The binder covers a mostly helical surface of a bacterial HDOD domain-containing protein, where hydrophobic side chains lie among charged and polar ones. It is an antibody Fv with a heavy chain (HC) and a light chain (LC). All structures and binding effects described here are computed, and none has been measured.

Target sequence: MSPLAKRPPSRPATRSAGEATPVAAPSLRFHHSVALRKETLAVLETIEAAKDPLPDREALADVVAKLIDSGVDYYFLRALRLAKVGFVVEQSAHLAAAGAVRVLASVTRNILLRMDRAQLRTVCGHIRHLMD

Starting antibody: VH: QVQLKQSGPGLVQPGGSLSITCTVSGFSLTNHDIHWVRQSPGKGLEWLGVINYSGSTYYNTPFTSRLSINKDNSKSQVFFKMNSLQSNDTAIYYCARATEGSSTPMAYWGQGTLVTVSA VL: DIQMTQSPVILSVSPGERVSFSCRASQSIIGSLHWYQQRTNGSPRLLIKYADELESGIPSRFSGSGSGTDFTLSINSVESEDIADYYCQQGMGIHLTFGAGTKLELK

Folding the sequences together gives this model.
């Protein structure tokens, strides 16, 4: 890929076949709070800077559980509120979602607490990439 | 603009019945649910039930046998009735509506109706 | 039902101080947590919805944070008109429940 883009004829933003910008991988938008983002980045920084990151696995597990909560809220619960399916149906779905999140967070925590240093650094690198 | 106005206070003898009318303005009862909440020194804020925009009702478990909520959409009125009151039912009773686009954050409240059940 | 525990029972502060109110749920409510202010002889007033969304017309000195089971309401610079009781409410369960409240008072 060249660092220079040639101006295509007649169209300002459209590229010809001979001049390709890498296409970003498909993704879903995930919004989370500023506070959760700051907490997540702080935990990642602590692990990246540590000589021995194993004691920090608990803080990572805590943050990942909060990210799971936020994702379920963002993708499922907000959409359900907009659908106006009725109070009892909506609240029943909320309770089921909370139960599923609890199980998922517990399994994820057990996995993270068993990781070695190399696995932990790989996972943290991936999370940082997804954050920016 | 959105208002919920409740009928006045009540003095009820033990075993008696309570009726409160919540008259709404600034929105249609065909588009919004109305919740009922009471506040007492002993139990604080306590959710009693809801009537959906569709007219379906859902009551908190302790009240299912003695609580009845109905509405008249054309009159913009919601009717709260509770039977068999005892002294621990003494409270301020509220009707409330959630914020636009939501079911549970209560943005609009009536002024409250003080209900006293004398021993 | 989901139990909501608020702490402390009373907060005593001077004007201009930052203050925080704690609310804990007995099980995850994800982000379905709302905060109310109630002044003497008034009806509850919605401040924050869904943990961190400021309700329209509420001063920006109010903010909320938290998810799962632990939630915080903050006032970054207390004013005299903020003297009131503060309640949290979960919106997750079939039956809605409230905390017992925290009273804010001036020293």
């Amino acid at each position: 890929m060249s660092p220079l883009a040639k101006r295509p004829p007649s169209r300002p933003a459209t590229r010809s076949a001979g001049e390709a910008t890498p296409v970003a991988a498909p993704s879903l938008r995930f919004h989370h709070s500023v506070a959760l983002r700051k907490e997540t980045l702080a935990v990642l920084e602590t692990i990246e800077a540590a000589k021995d990151p194993l004691p920090d696995r608990e803080a990572l597990a805590d943050v990942v559980a909060k990210l799971i909560d936020s994702g379920v809220d963002y993708y499922f619960l907000r959409a359900l509120r907009l659908a106006k399916v009725g109070f009892v149906v909506e609240q029943s779905a909320h309770l089921a979602a909370a139960g599923a999140v609890r199980v998922l967070a517990s399994v994820t925590r057990n996995i993270l607490l068993r990781m070695d240093r190399a696995q932990l650094r790989t996972v943290c690198g991936h999370i940082r990439h997804l954050m920016d | 603009q959105v208002q919920l106005k409740q009928s006045g206070p009540g003095l009820v003898q033990p075993g008696g019945s309570l009726s409160i009318t919540c008259t709404v303005s600034g929105f249609s009862l065909t588009n919004h649910d109305i919740h009922w909440v009471r506040q007492s020194p002993g139990k604080g804020l306590e959710w009693l039930g809801v009537i959906n925009y569709s007219g379906s009702t859902y009551y908190n478990t302790p009240f299912t046998s003695r609580l009845s909520i109905n509405k008249d959409n054309s009159k913009s009125q919601v009717f709260f009735k509770m039977n068999s009151l005892q002294s621990n039912d003494t409270a301020i009773y509220y009707c409330a509506r959630a914020t636009e686009g939501s079911s549970t954050p209560m943005a609009y409240w009536g002024q409250g109706t003080l209900v006293t059940v004398s021993a | 039902d989901i139990q909501m525990t608020q702490s402390p029972v009373i907060l005593s502060v001077s004007p201009g101080e930052r203050v925080s109110f704690s609310c804990r749920a007995s099980q995850s409510i994800i982000g379905s947590l709302h905060w109310y202010q109630q002044r003497t002889n008034g009806s509850p007033r919605l401040l924050i919805k869904y943990a961190d969304e400021l309700e329209s017309g509420i001063p920006s000195r109010f903010s909320g944070s938290g998810s799962g089971t632990d939630f915080t309401l903050s006032i970054n610079s207390v004013e005299s008109e903020d003297i009131a009781d503060y309640y949290c409410q979960q919106g997750m369960g079939i039956h809605l429940t409230f905390g017992a409240g925290t009273k804010l008072e001036l020293k």

Numbering is sequential along each chain. Antibody residues carry HC or LC, and unprefixed residues belong to the target. Initially, HC H35, HC W47, HC V50 and both CDR3 loops surround target F87, the CDR-L3 backbone hydrogen-bonds to Q91, and LC I30 rests against D69, D73, L77 and A97. Each variant is built on the current lead, which begins as the starting antibody.

LC G91K/L96I changes two CDR-L3 residues, a glycine whose backbone bonds to Q91 and a leucine touching F87. The variant is a poorer predicted binder. It has no reliable modelled placement, so new contacts cannot be assigned, but lysine may crowd a loop lying close to the target.

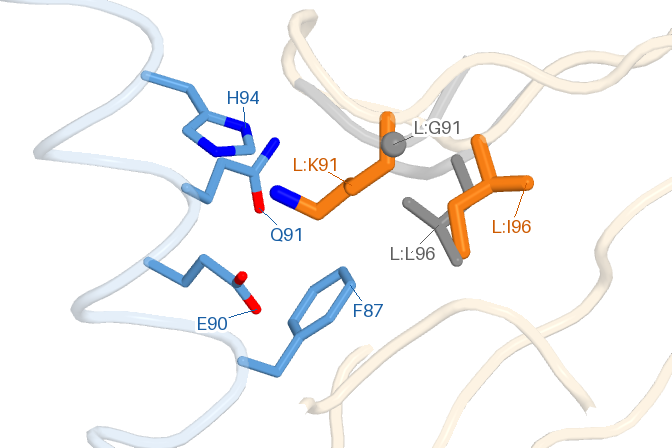
LC G91K/L96I near F87, Q91 and H94, with old side chains gray, new ones orange and target residues blue. The close-ups each come from a single predicted structure, whose polar contacts are dashed; a bond that most other predictions lack is treated as absent in the text.

HC T104L/LC L96H replaces two residues that contact F87, one in each CDR3 loop. Predicted binding weakens, and the complex is too uncertain to interpret. Histidine may be too polar beside the phenyl ring, or leucine too large for the threonine's space.

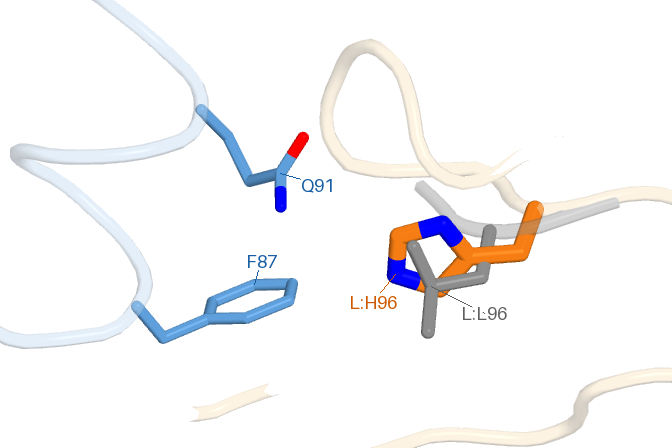
LC L96H beside F87 and Q91.

In LC M92L/H95P, the original methionine touches H94 and bonds to Q91 through its backbone, while the histidine has no lasting target contact. This pair is predicted to bind more weakly, with no dependable arrangement on the target. Proline restricts backbone geometry and could distort CDR-L3.

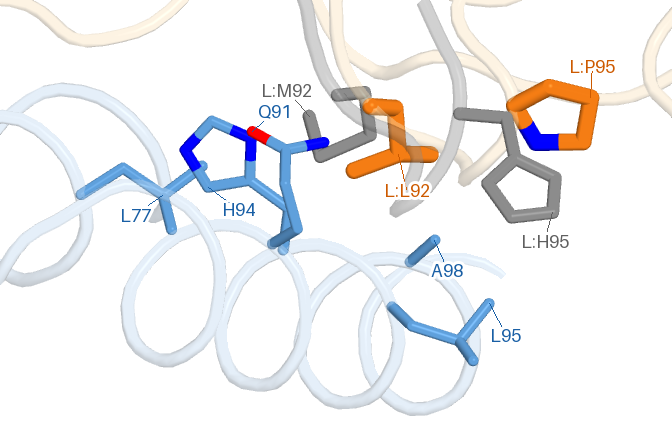
LC M92L/H95P with Q91, H94 and L95.

LC G91N/L96A again alters the glycine bonded to Q91 and the leucine against F87. The result is a poorer predicted binder whose contacts remain unresolved. Alanine offers less hydrophobic surface, and asparagine may not fit where glycine does.

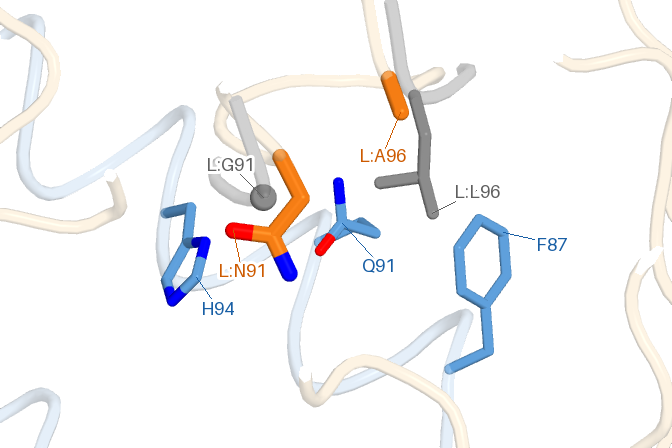
LC G91N/L96A near F87, Q91 and H94.

HC S103W/T104S changes neighbouring CDR-H3 residues that both touch F87, the serine also hydrogen-bonding to E90. Binding is expected to weaken, and no trustworthy complex emerges. Tryptophan removes the hydroxyl at HC 103 and adds considerable bulk, either of which could hurt.

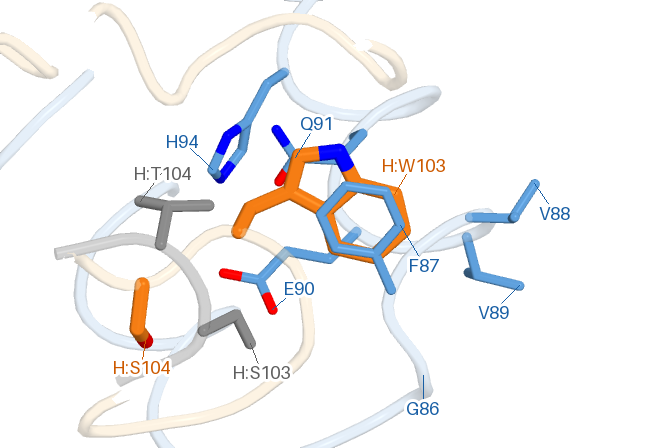
HC S103W/T104S laid onto the earlier design's pose, near F87, E90 and Q91.

LC G91H/G93T adds side chains to both CDR-L3 glycines whose backbones bond to Q91. The variant is predicted to bind more weakly. Its position on the target is uncertain, though the loop plausibly needs the small size or backbone freedom of at least one glycine.

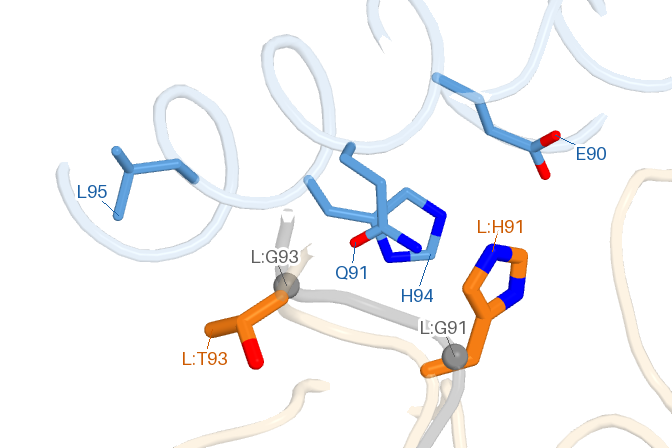
LC G91H/G93T around Q91 and H94.

HC S103A/T104D replaces the serine bonded to E90 and the threonine that joins it against F87. This is a poorer predicted binder, without a credible docked structure. Alanine cannot supply a side-chain hydrogen bond, and aspartate might repel E90.

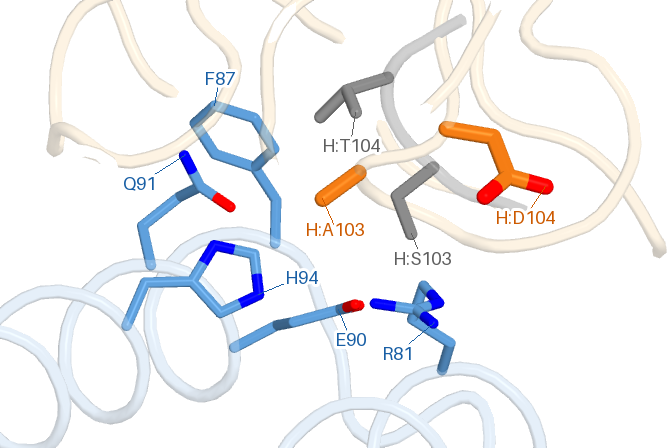
HC S103A/T104D near F87 and E90.

HC S103I/LC Q27S changes that same serine along with a CDR-L1 glutamine that only grazes R102. Predicted binding is weaker, so the starting antibody remains the current lead. The new contacts are unclear, but losing the hydroxyl that serves E90 is again a possible cause.

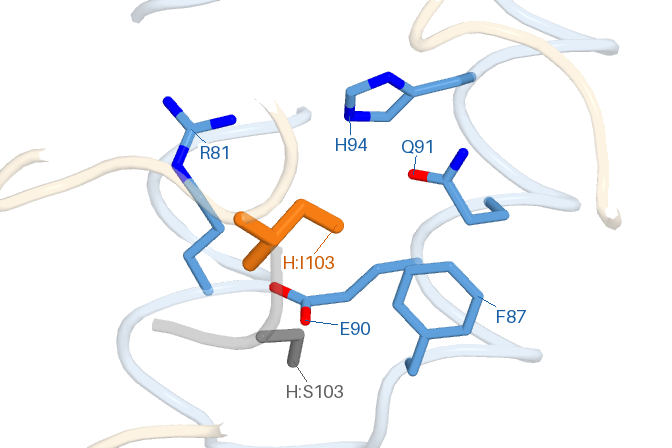
HC S103I beside F87, E90 and Q91.

LC M92L/I94L exchanges the CDR-L3 methionine against H94 and the isoleucine against Q91. The variant is predicted to bind more tightly and becomes the current lead. LC L92 keeps its backbone bond to Q91 and its H94 contact while reaching L95 and A98. LC L94 touches V88 and L95 as well as Q91. Together, the leucines appear to fit the hydrophobic face of the helix better. LC M92L also appeared alongside LC H95P, which casts suspicion on that proline without isolating it.

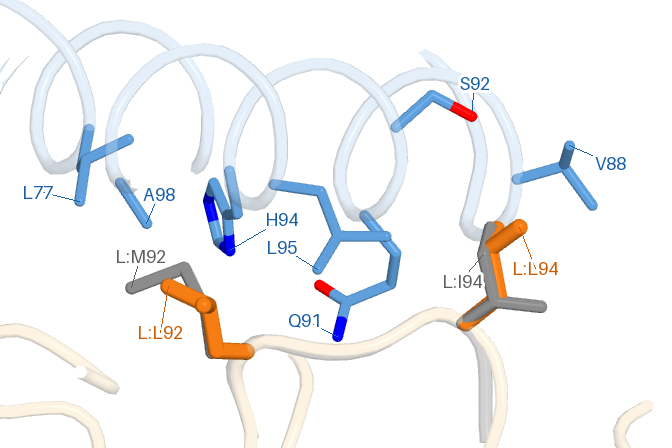
LC M92L/I94L along V88, Q91, H94, L95 and A98.

LC S32Q/D52E lengthens a CDR-L1 serine with no persistent target contact and a CDR-L2 aspartate that brushes S33. This is a far better predicted binder, and both replacements are carried forward. LC Q32 hydrogen-bonds to D73 and R81 and lies against L77, while nearby LC I30 gains contact with V72, D73 and L77. LC E52 still only brushes S33. Glutamine's longer reach and its ability to both donate and accept hydrogen bonds offer a likely explanation, although neither replacement is tested alone.

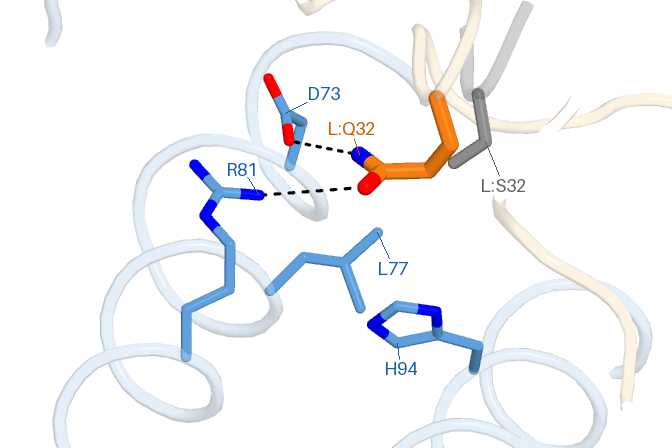
LC S32Q among D73, L77 and R81.

LC L94F/L96F puts aromatic rings in place of two leucines, the first touching V88, Q91 and L95 and the second F87. The pair is predicted to bind more weakly than the current lead. Both rings meet F87, but LC F94 no longer reaches L95, and HC H35 and HC W47 lose F87. Despite some new contacts elsewhere, the extra bulk seems to disrupt the pocket between the chains.

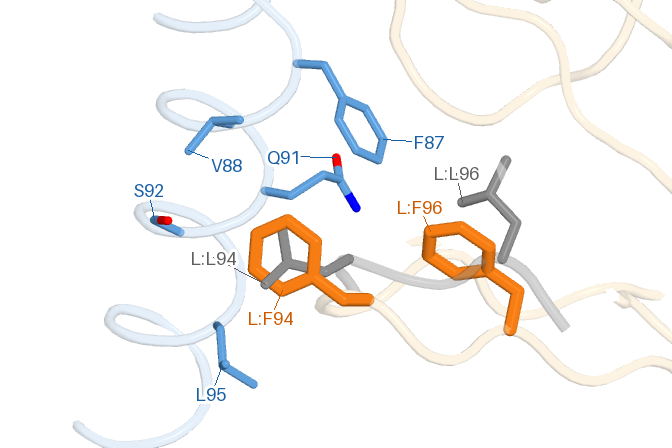
LC L94F/L96F near F87, V88, Q91 and L95.

LC Y50D/L96R introduces charges at the CDR-L2 tyrosine against R81 and the leucine against F87. Predicted binding is essentially unchanged, and the current lead stays. LC D50 forms a salt bridge with R81, LC R96 hydrogen-bonds to Q91, and CDR-H3 gains bonds to E90. However, F87 loses its contacts with LC 96, HC H35 and HC W47, and LC G91 loses its bond to Q91. The polar gains may simply offset these losses.

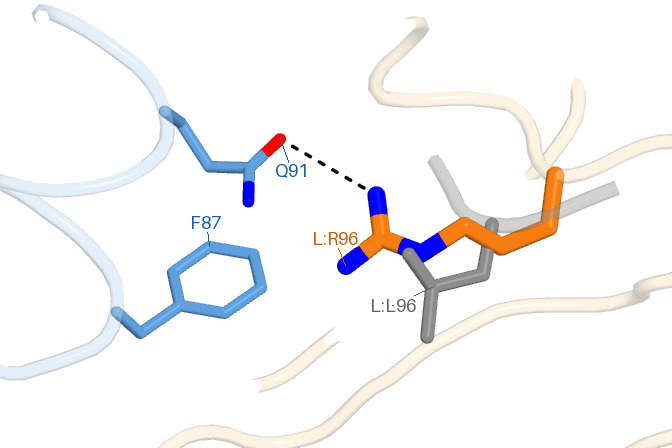
LC L96R beside F87 and Q91.

HC S103T/LC G31L changes a serine that, in the current lead, only skims E90 and Q91, plus a CDR-L1 glycine with no stable contact. A better predicted binder results and takes over as the current lead. HC T103 touches F87 and hydrogen-bonds to E90, while LC L31 rests on D73. LC E53 gains a salt bridge to R78 and LC S67 a hydrogen bond to D69, although LC I30 loses V72 and D73 and LC Q32 loses its bond to D73. Unlike tryptophan, alanine or isoleucine, threonine retains the hydroxyl, and its added methyl group may suit F87. Either replacement could account for the gain.

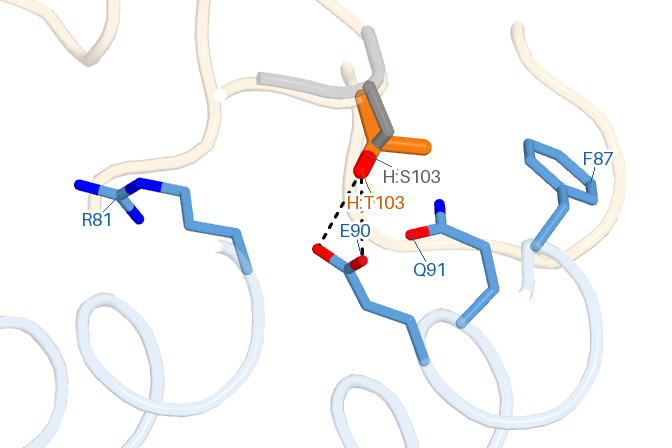
HC S103T beside F87 and E90.

HC Y58F/LC L96F alters a CDR-H2 tyrosine now touching F87 and V88, and the leucine beside F87. Modelled binding weakens. Both new residues keep those contacts, but HC T103 loses F87, LC Q32 loses L77 and LC L94 loses V88. As before, a ring at LC 96 may displace its neighbours.

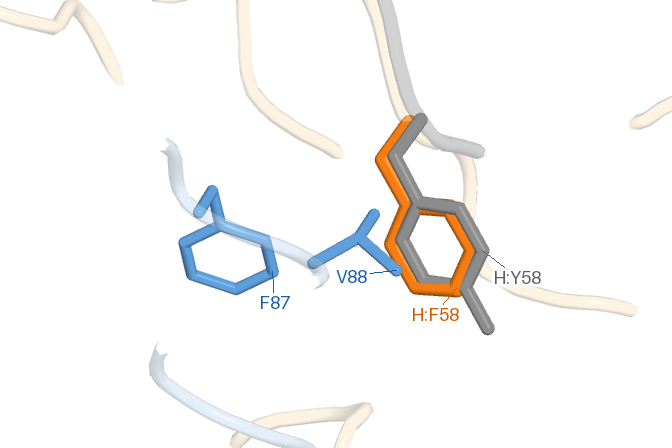
HC Y58F against F87 and V88.

HC N52L/Y58F combines the same tyrosine replacement with a change to a CDR-H2 asparagine in faint contact with G86 and F87. The variant is a poorer predicted binder. HC L52 reaches F87, but HC F58 lacks the V88 contact, HC Y53 loses its hydrogen bond to the K84 backbone, and HC T103 leaves F87. The asparagine may help hold a loop shape that leucine does not support.

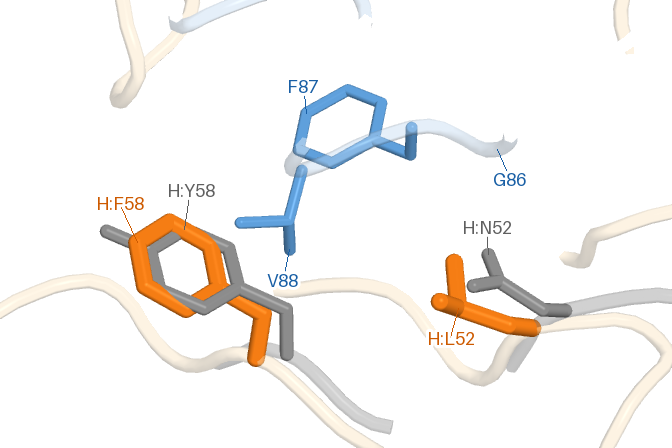
HC N52L/Y58F near G86, F87 and V88.

HC Y58F/M106L changes the tyrosine against F87 and V88 and a CDR-H3 methionine with no sustained target contact. Predicted binding stays about level, and the variant is not adopted. HC F58 retains both contacts, HC L106 makes no steady ones, and LC L94 loses V88. The tyrosine hydroxyl thus seems dispensable, suggesting that LC L96F and HC N52L drove the preceding losses.

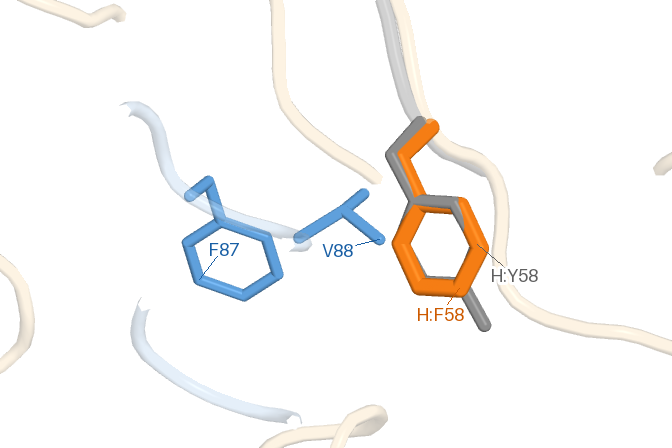
HC Y58F with F87 and V88.

The best design overall carries HC S103T and LC G31L/S32Q/D52E/M92L/I94L. It is predicted to bind far more tightly than the starting antibody, with moderate confidence in the modelled interface.

Final antibody: VH: QVQLKQSGPGLVQPGGSLSITCTVSGFSLTNHDIHWVRQSPGKGLEWLGVINYSGSTYYNTPFTSRLSINKDNSKSQVFFKMNSLQSNDTAIYYCARATEGSTTPMAYWGQGTLVTVSA VL: DIQMTQSPVILSVSPGERVSFSCRASQSIILQLHWYQQRTNGSPRLLIKYAEELESGIPSRFSGSGSGTDFTLSINSVESEDIADYYCQQGLGLHLTFGAGTKLELK

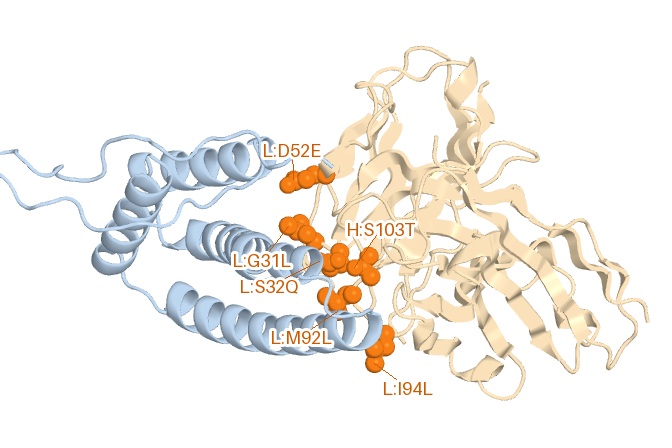
The final complex, with the target pale blue, the binder pale orange and side chains that differ from the start as orange spheres.

The predictions favor a binder that encloses target F87 between its chains, using HC H35, HC W47, HC V50, an aromatic ring at HC 58 and leucine at LC 96. Beside that pocket, they favor a small hydroxyl-bearing residue at HC 103 to meet E90. CDR-L3 fares best with glycines at LC 91 and LC 93 for backbone bonds to Q91, and leucines at LC 92 and LC 94 to cover V88, L95 and A98. The charged and hydrophobic patch spanning D69, D73, L77, R78 and R81 suits a mixed partner: aliphatic side chains at LC 30 and LC 31, glutamine at LC 32, tyrosine at LC 50 and glutamate at LC 53.

Because the replacements come in pairs, each preference is an inference. With that limit, the predictions argue against side chains at LC 91, proline at LC 95, phenylalanine at LC 96, leucine at HC 52 and removal of the hydroxyl at HC 103. They favor added contacts that leave the F87 pocket and the backbone bonds to Q91 intact.